# Interface changes in a minibinder for a bacterial SCP2 domain-containing protein

The target is a bacterial SCP2 domain-containing protein.

Target sequence: MEREELKEKIREKFVKSMRAPLKAIPLWMEAIGVGVFIAQIVDAHPNFKERLGEIDDKVFMFEAMDIGKKFFLHIKDREVKVVPHMLRTPDVEMRGEVKVLVDVLTGKEDPDTVFFSRKLEISGDTAVAIHFKNILAGLG

Starting minibinder sequence: PEILEEPGLKLILDESEDGLYAYLSFRMGGVIVETDSYVKNAPPELKEESKEFARNFHEFIRAYYASN

Co-folded model of the target and the binder:
Amino acid sequence: MEREELKEKIREKFVKSMRAPLKAIPLWMEAIGVGVFIAQIVDAHPNFKERLGEIDDKVFMFEAMDIGKKFFLHIKDREVKVVPHMLRTPDVEMRGEVKVLVDVLTGKEDPDTVFFSRKLEISGDTAVAIHFKNILAGLG
Amino acid sequence: PEILEEPGLKLILDESEDGLYAYLSFRMGGVIVETDSYVKNAPPELKEESKEFARNFHEFIRAYYASN
């Protein structure tokens, strides 16, 4: 068995365990899911990782309105800290259905397209929002 | 309490009669996660599934760092 095949089996086992039939998923498990998802995006897009250096000490809130979940990304020093809540007011808020948010973050949808069709609501600091949106557009 | 530690991971599960406490800190690439949670009146199936989930995540992180 090649090392890459073993790693894929471990990854699949972990993903399956994330789908365990729990009545309520605790915050630490949700944080793992979001954190791993974001990390895979960063690993897959070196240009996106480079451009995170253009944003310093900014907080972005993402809310998946159809499932009633939100999370915060604190981008500082080229790192992304994922937390389920923050006391600090986010610099930018992005709201939509979970599929829209995932499609934007995976580069399957352009942020402007979903914004102007009203599938994605963006609010907060306009300059920061436009800058971050342009960085997200580079994922496509 | 169950304590799982690797480079880039610290995970503590502390079970009590009243609930389940979890502390999590991990790093994967340029992403950092640090949080805790407490579930009051955690049912036994949550406690058991949490231990299995933690073990599977532990293996996942080990595999990640073995390749990177």
């Amino acid at each position: 068995m090649e090392r890459e095949e073993l790693k894929e089996k471990i990854r699949e086992k972990f993903v399956k365990s994330m789908r365990a039939p729990l009545k309520a998923i605790p915050l630490w498990m949700e944080a793992i899911g979001v954190g791993v998802f974001i990390a895979q995006i960063v690993d897959a897009h070196p240009n996106f990782k480079e451009r995170l250096g253009e944003i310093d000490d900014k907080v972005f809130m993402f809310e998946a309105m159809d499932i009633g979940k939100k999370f915060f990304l604190h981008i500082k020093d080229r790192e992304v800290k994922v937390v389920p809540h923050m006391l600090r007011t986010p610099d930018v808020e992005m709201r939509g259905e979970v599929k829209v948010l995932v499609d934007v973050l995976t580069g399957k949808e352009d942020p402007d397209t979903v914004f102007f069709s009203r599938k994605l609501e963006i609010s907060g600091d306009t300059a920061v929002a436009i800058h971050f949106k342009n960085i997200l557009a580079g994922l496509g | 309490p169950e304590i799982l530690e690797e480079p880039g991971l610290k995970l503590i599960l502390d079970e009590s009669e009243d609930g389940l406490y979890a502390y999590l800190s991990f790093r994967m690439g340029g992403v950092i996660v640090e949080t805790d949670s407490y579930v009051k009146n955690a049912p036994p199936e949550l406690k058991e599934e949490s231990k299995e989930f933690a073990r599977n995540f532990h293996e996942f992180i080990r595999a990640y760092y073995a390749s990177n």

All structures here are predicted, and every shift in binding is a computational model's assessment of them rather than a measurement.

## The binder's sheet and the loop between strands 3 and 4

Trial 1, F26->Y/T35->I/S67->A, is predicted to be deleterious relative to the starting design. On binder strand 3, F26 lies against target I32, G35 and V36, whereas Y26 keeps the I32 packing and hydrogen bonds to the backbone of that helix. On strand 4, I35 adds target L27 to its contacts with W28 and P84, while helical A67 still meets target K7. Binder N56 loses target K13. The loss cannot be assigned to any one change.

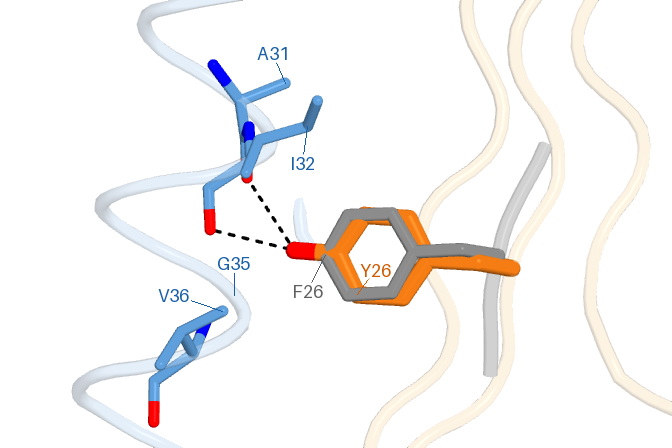
F26->Y beside target A31, I32, G35 and V36, with the old side chain gray, the new one orange and target residues blue. Dashes in these pictures mark polar contacts in a single prediction; the discussion ignores those that don't recur across predictions.

Trial 2 makes G30->N, and the design is more likely to bind, by the model. The loop glycine offers only a backbone hydrogen bond with target V80. Asparagine preserves it, rests against target K49, and hydrogen bonds to both that lysine and the backbone of target R78. A small amide plausibly suits this polar edge of the site. N30 is carried forward in the running best.

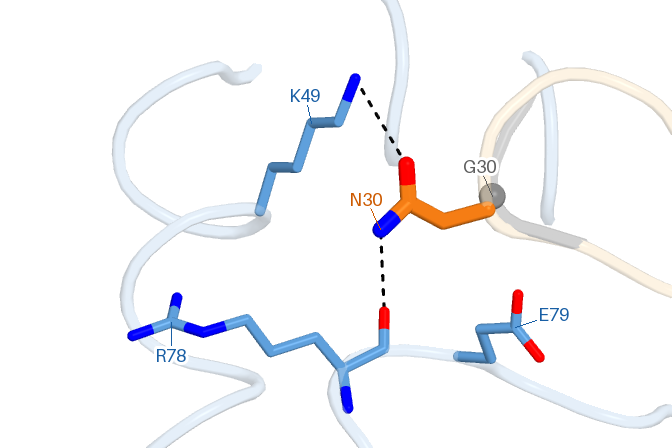
G30->N with target K49, R78 and E79.

In trial 3, S37->R is predicted to be strongly deleterious. Either side chain at this strand 4 position touches target L27, but with arginine, binder V39 loses target P26 and binder F53 loses target S17, while other contacts along the strand rearrange. A long, charged residue may fit poorly beside this nonpolar patch and disturb its neighbors.

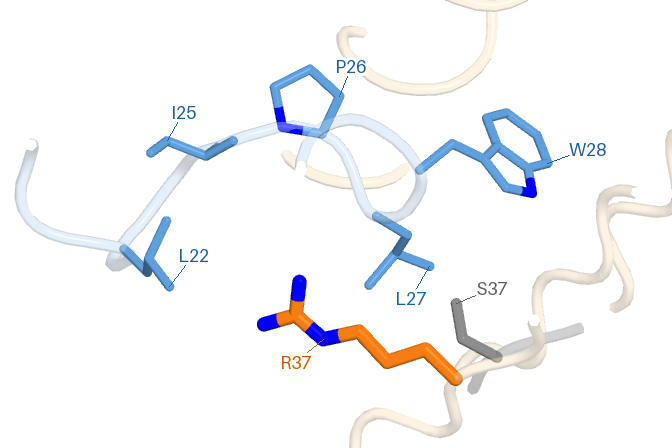
S37->R near target L22, I25, P26, L27 and W28.

Trial 4 tests T35->A, which the model rates as neutral. Alanine on strand 4 keeps target P84 but no longer reaches W28, and target G35 now meets binder V33 in place of V31. The threonine's contact with the tryptophan appears dispensable. The running best retains T35.

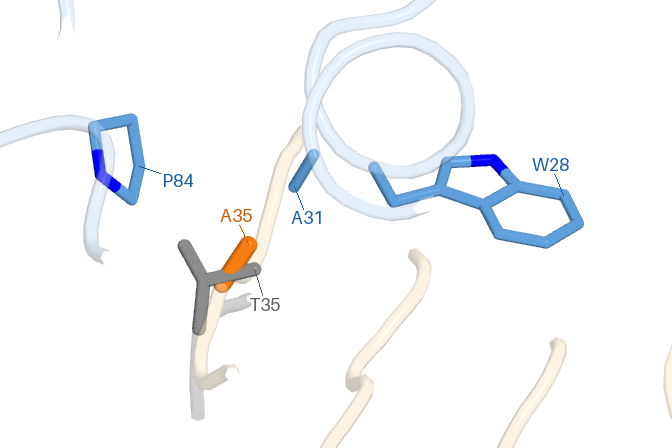
T35->A with target W28, A31 and P84.

## The binder's helix and sheet around target W28 and I32

With A54->S, trial 5 is less likely to bind, by the model. Both residues at this helix position only graze target W28, although binder F53 loses target S17 and binder N56 loses a hydrogen bond to target K13. The direct contacts explain little. Serine's weaker preference for helices is one possible cause.

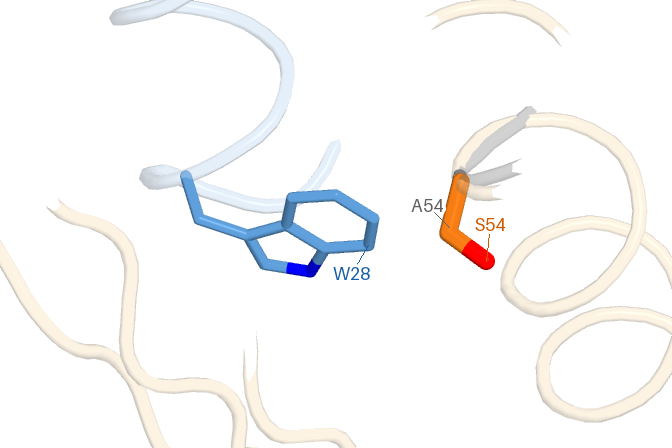
A54->S beside target W28.

Trial 6 combines E34->W/F57->I and is predicted to be deleterious. On strand 4, W34 turns a marginal contact into packing against target K81 and a backbone hydrogen bond with target V82. In the helix, F57 spans target F14, I32 and V36, but I57 reaches only F14. Losing the ring's coverage of this hydrophobic surface may outweigh the strand's gains, though the changes are not tested separately.

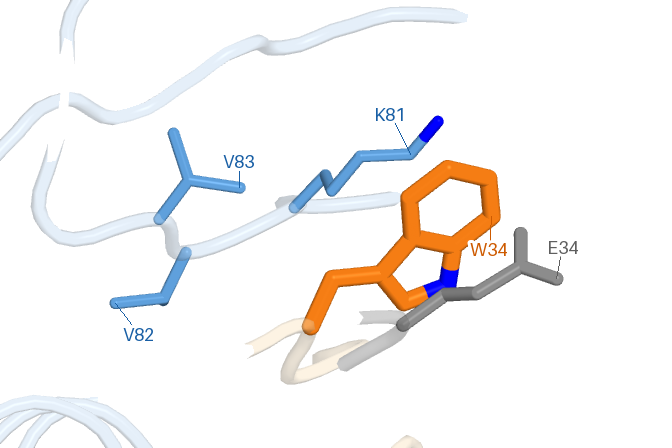
E34->W alongside target K81, V82 and V83.

Trial 7, L24->V/T35->A, is predicted to be beneficial. On strand 3, valine keeps target I32 and gives up W28; A35 likewise leaves target W28 while keeping P84. Binder I32 gains target K81 and binder V33 gains target G35, as in trial 4. Because T35->A alone is neutral, the benefit seems to require V24, by itself or with A35. Less bulk may let the sheet settle against the target helix. Both changes join N30 in the running best.

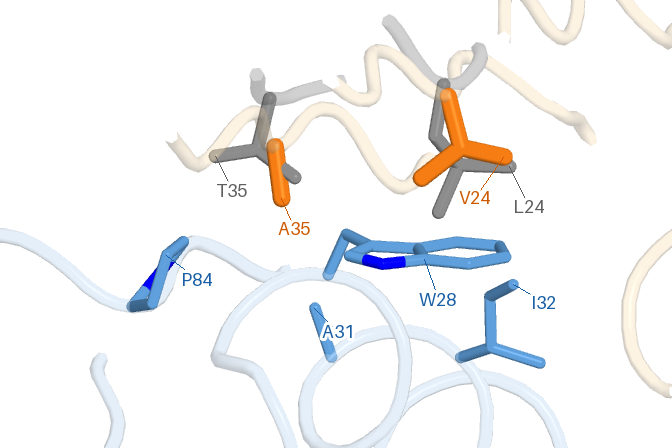
L24->V/T35->A with target W28, A31, I32 and P84.

For trial 8, F26->Y alone, the prediction is neutral. Tyrosine stays against target I32 and G35, loses the packing on V36, and hydrogen bonds to the backbone of I32 and V36. Those bonds may only repay the cost of burying a hydroxyl. This points to the other changes for the loss in trial 1, although the background differs. F26 stays.

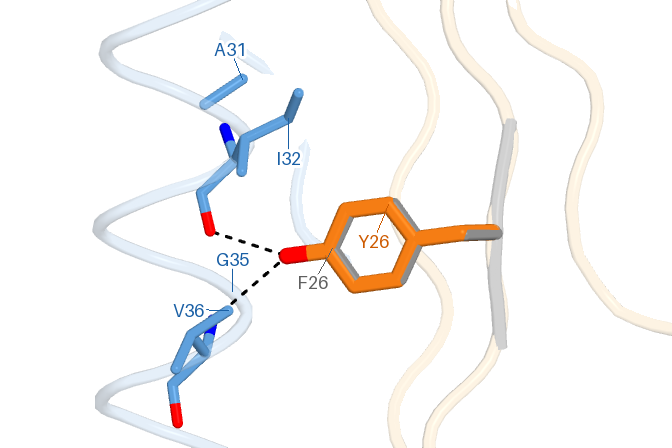
F26->Y against target A31, I32, G35 and V36.

Trial 9 introduces A22->M/N30->H, and the model finds binding much less likely. On strand 3, methionine extends from target W28 to P26, while binder L13 loses W28 and binder L46 loses P26. H30 keeps target K49 and the V80 backbone bond but loses E79 and the R78 bond. Crowding near the tryptophan and a less connected loop are both possible causes, which this trial alone cannot separate.

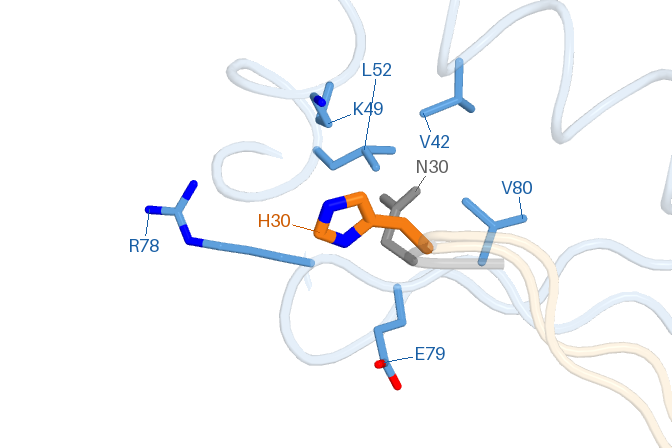
N30->H among target V42, K49, L52, R78, E79 and V80.

## The ends of the binder's helix

In trial 10, L13->E/L46->H/E49->D is predicted to be deleterious. On strand 2, L13 rests on target W28, whereas E13 has no stable target contact; binder L9 now meets target W28 and I32. In the helix, H46 retains target P26, and D49, like E49, hardly reaches the target. Replacing leucines with polar residues beside nonpolar rings is a plausible, unisolated cause.

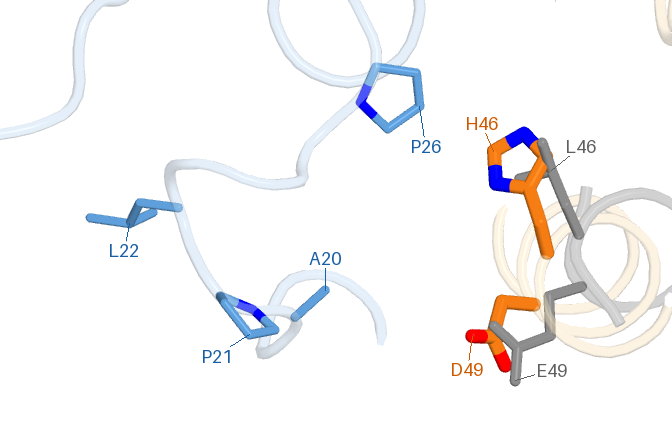
L46->H/E49->D near target A20, P21, L22 and P26.

Trial 11, N68->D, leaves predicted binding essentially unchanged. Neither residue at the binder's C terminus makes a lasting contact with the target, so the added charge seems to have nothing to act on. The change is not kept.

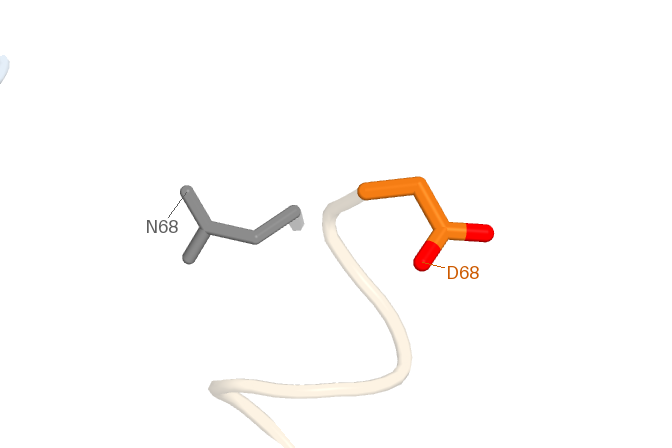
N68->D with the old binder laid onto the new pose and no target residue close enough to draw.

Trial 12 pairs N56->Y/N68->D and is also predicted to be neutral. Helical N56 only brushes target K13 and S17, while tyrosine lies against target L6, K9 and I10. D68 now forms a salt bridge with target R3. These peripheral contacts may be too exposed to add much, and the running best is unchanged.

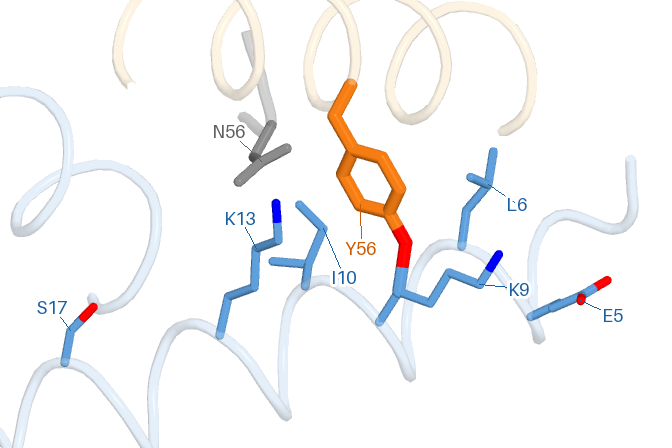
N56->Y with target E5, L6, K9, I10, K13 and S17.

With S37->I/S50->A/E59->K, trial 13 is far less likely to bind, by the model. I37 adds target I25 and W28 to the L27 contact, helical A50 meets target I25, and binder L46 shifts from target P26 to A24. K59 removes the salt bridge to target K13 and puts a like charge in its place. The charge reversal could contribute, as could bulk at position 37, consistent with trial 3, but neither is isolated here.

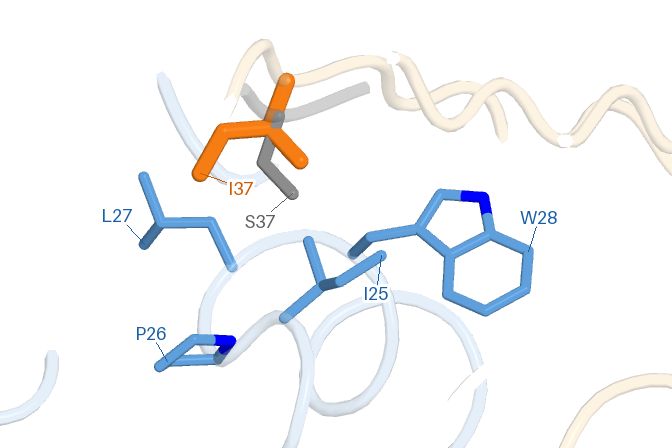
S37->I beside target I25, P26, L27 and W28.

## The loop facing target K49 and R78

Trial 14 makes the reversion N30->G, which is predicted to be neutral. Glycine keeps the backbone bond with target V80 and loses target K49, R78 and E79, while binder Y64 gains a hydrogen bond to target D43. The advantage of asparagine in trial 2 may therefore depend on the rest of the design, or be offset here by the new bond. N30 remains in the running best.

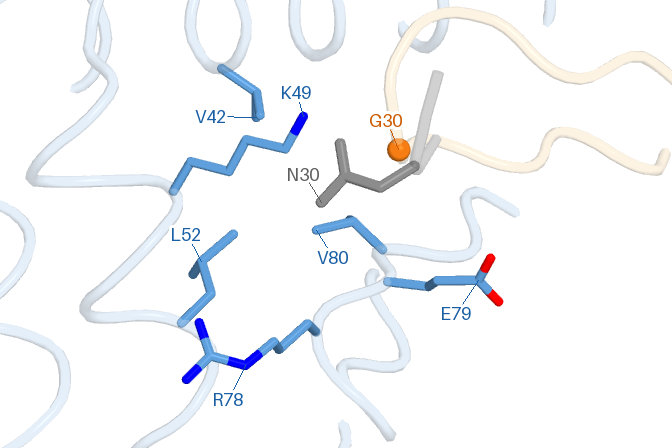
N30->G with target V42, K49, L52, R78, E79 and V80.

N30->H, in trial 15, is likewise neutral by the model. Histidine maintains the hydrogen bonds to the backbone of target R78 and V80 but does not lie against K49 or E79. The V80 bond is common to every residue tried here. Histidine is not adopted, but its tolerance implicates A22->M, alone or in combination, in the large loss of trial 9.

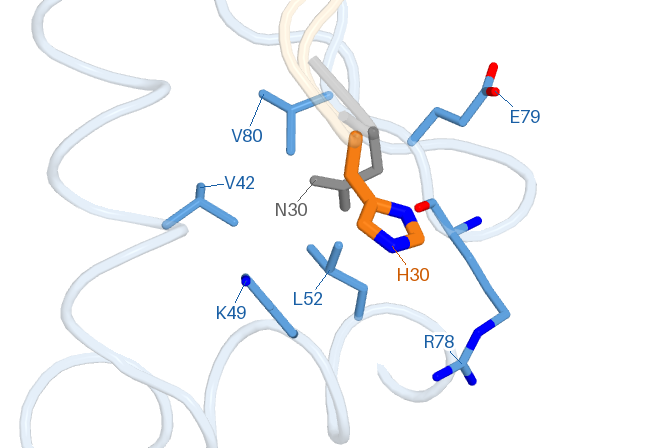
N30->H near target V42, K49, L52, R78, E79 and V80.

## The helix facing target L22 and M29

Trial 16 tests E49->D, with no appreciable effect on predicted binding. Glutamate skims target L22 and M29, and the shorter aspartate skims only M29. Far away, binder A66 gains a backbone hydrogen bond to target R3. Neither acid appears to engage the nonpolar patch, and E49 stays. The leucine replacements become the likelier source of the loss in trial 10.

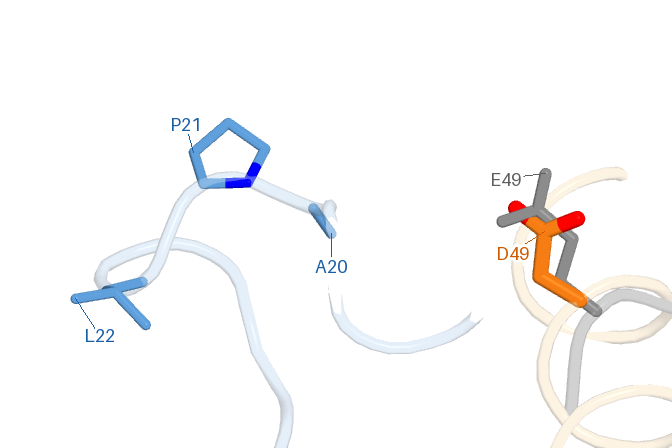
E49->D beside target A20, P21 and L22.

Trial 17, G8->N/E49->F/A63->E, is predicted to be beneficial. F49 sits against target A20, L22 and M29, a surface that glutamate scarcely reaches. Loop position 8 has no stable target contact before or after, helical E63 largely gives up alanine's contact with target I10, and binder Y64 gains a hydrogen bond to target D43. Covering the nonpolar patch with a ring is the most plausible explanation, although no variant isolates it. All three changes are carried forward.

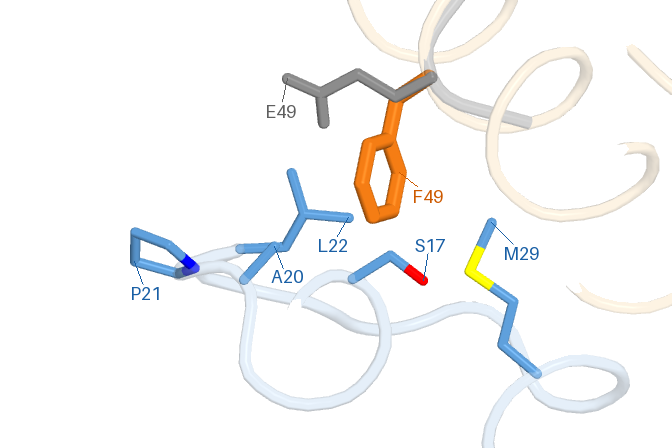
E49->F with target S17, A20, P21, L22 and M29.

## The whole interface

The overall best design comes from trial 17 and carries G8->N/L24->V/G30->N/T35->A/E49->F/A63->E. By the model, it is far more likely to bind than the starting design, and its interface is predicted with confidence.

Final sequence: PEILEEPNLKLILDESEDGLYAYVSFRMGNVIVEADSYVKNAPPELKEFSKEFARNFHEFIREYYASN

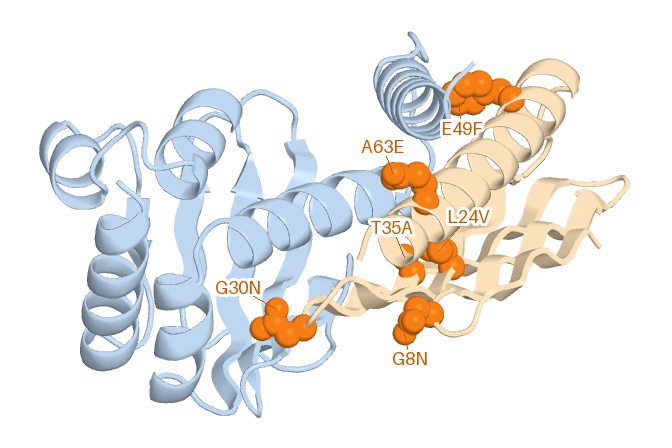
The final complex, with the target pale blue, the binder pale orange and side chains that differ from the start as orange spheres.

The predictions favor a hydrophobic face over the target's helices. Binder L11, L13 and A22 surround target W28, while binder F26, M28, V31 and V33 follow the target helix from A31 to V42. From the binder's helix, F53, F57 and F60 together cover target F14, M18, W28, M29, I32 and V36. The favored design extends this face with L46 on target P26 and an aromatic residue at 49. Several of these positions are never varied, so their roles rest on modelled contacts alone.

At the polar edge, the predictions favor backbone pairing of binder positions 30, 32 and 34 with target V80 and V82, flanked by salt bridges from binder R27 to target E79 and binder E34 to target K81. Asparagine suits position 30, though glycine and histidine do about as well once V24 and A35 are present.

Near target L27 and W28, the model prefers compact binder residues: alanine at 22 and 54, valine at 24 together with alanine at 35, and serine at 37. The results argue against bulk at 37 and serine at 54 and, less directly, against bulk at 22, polar replacements for L13 and L46, loss of the ring at 57 and charge reversal at 59. Extra peripheral contacts from positions 56 and 68 bring no predicted gain.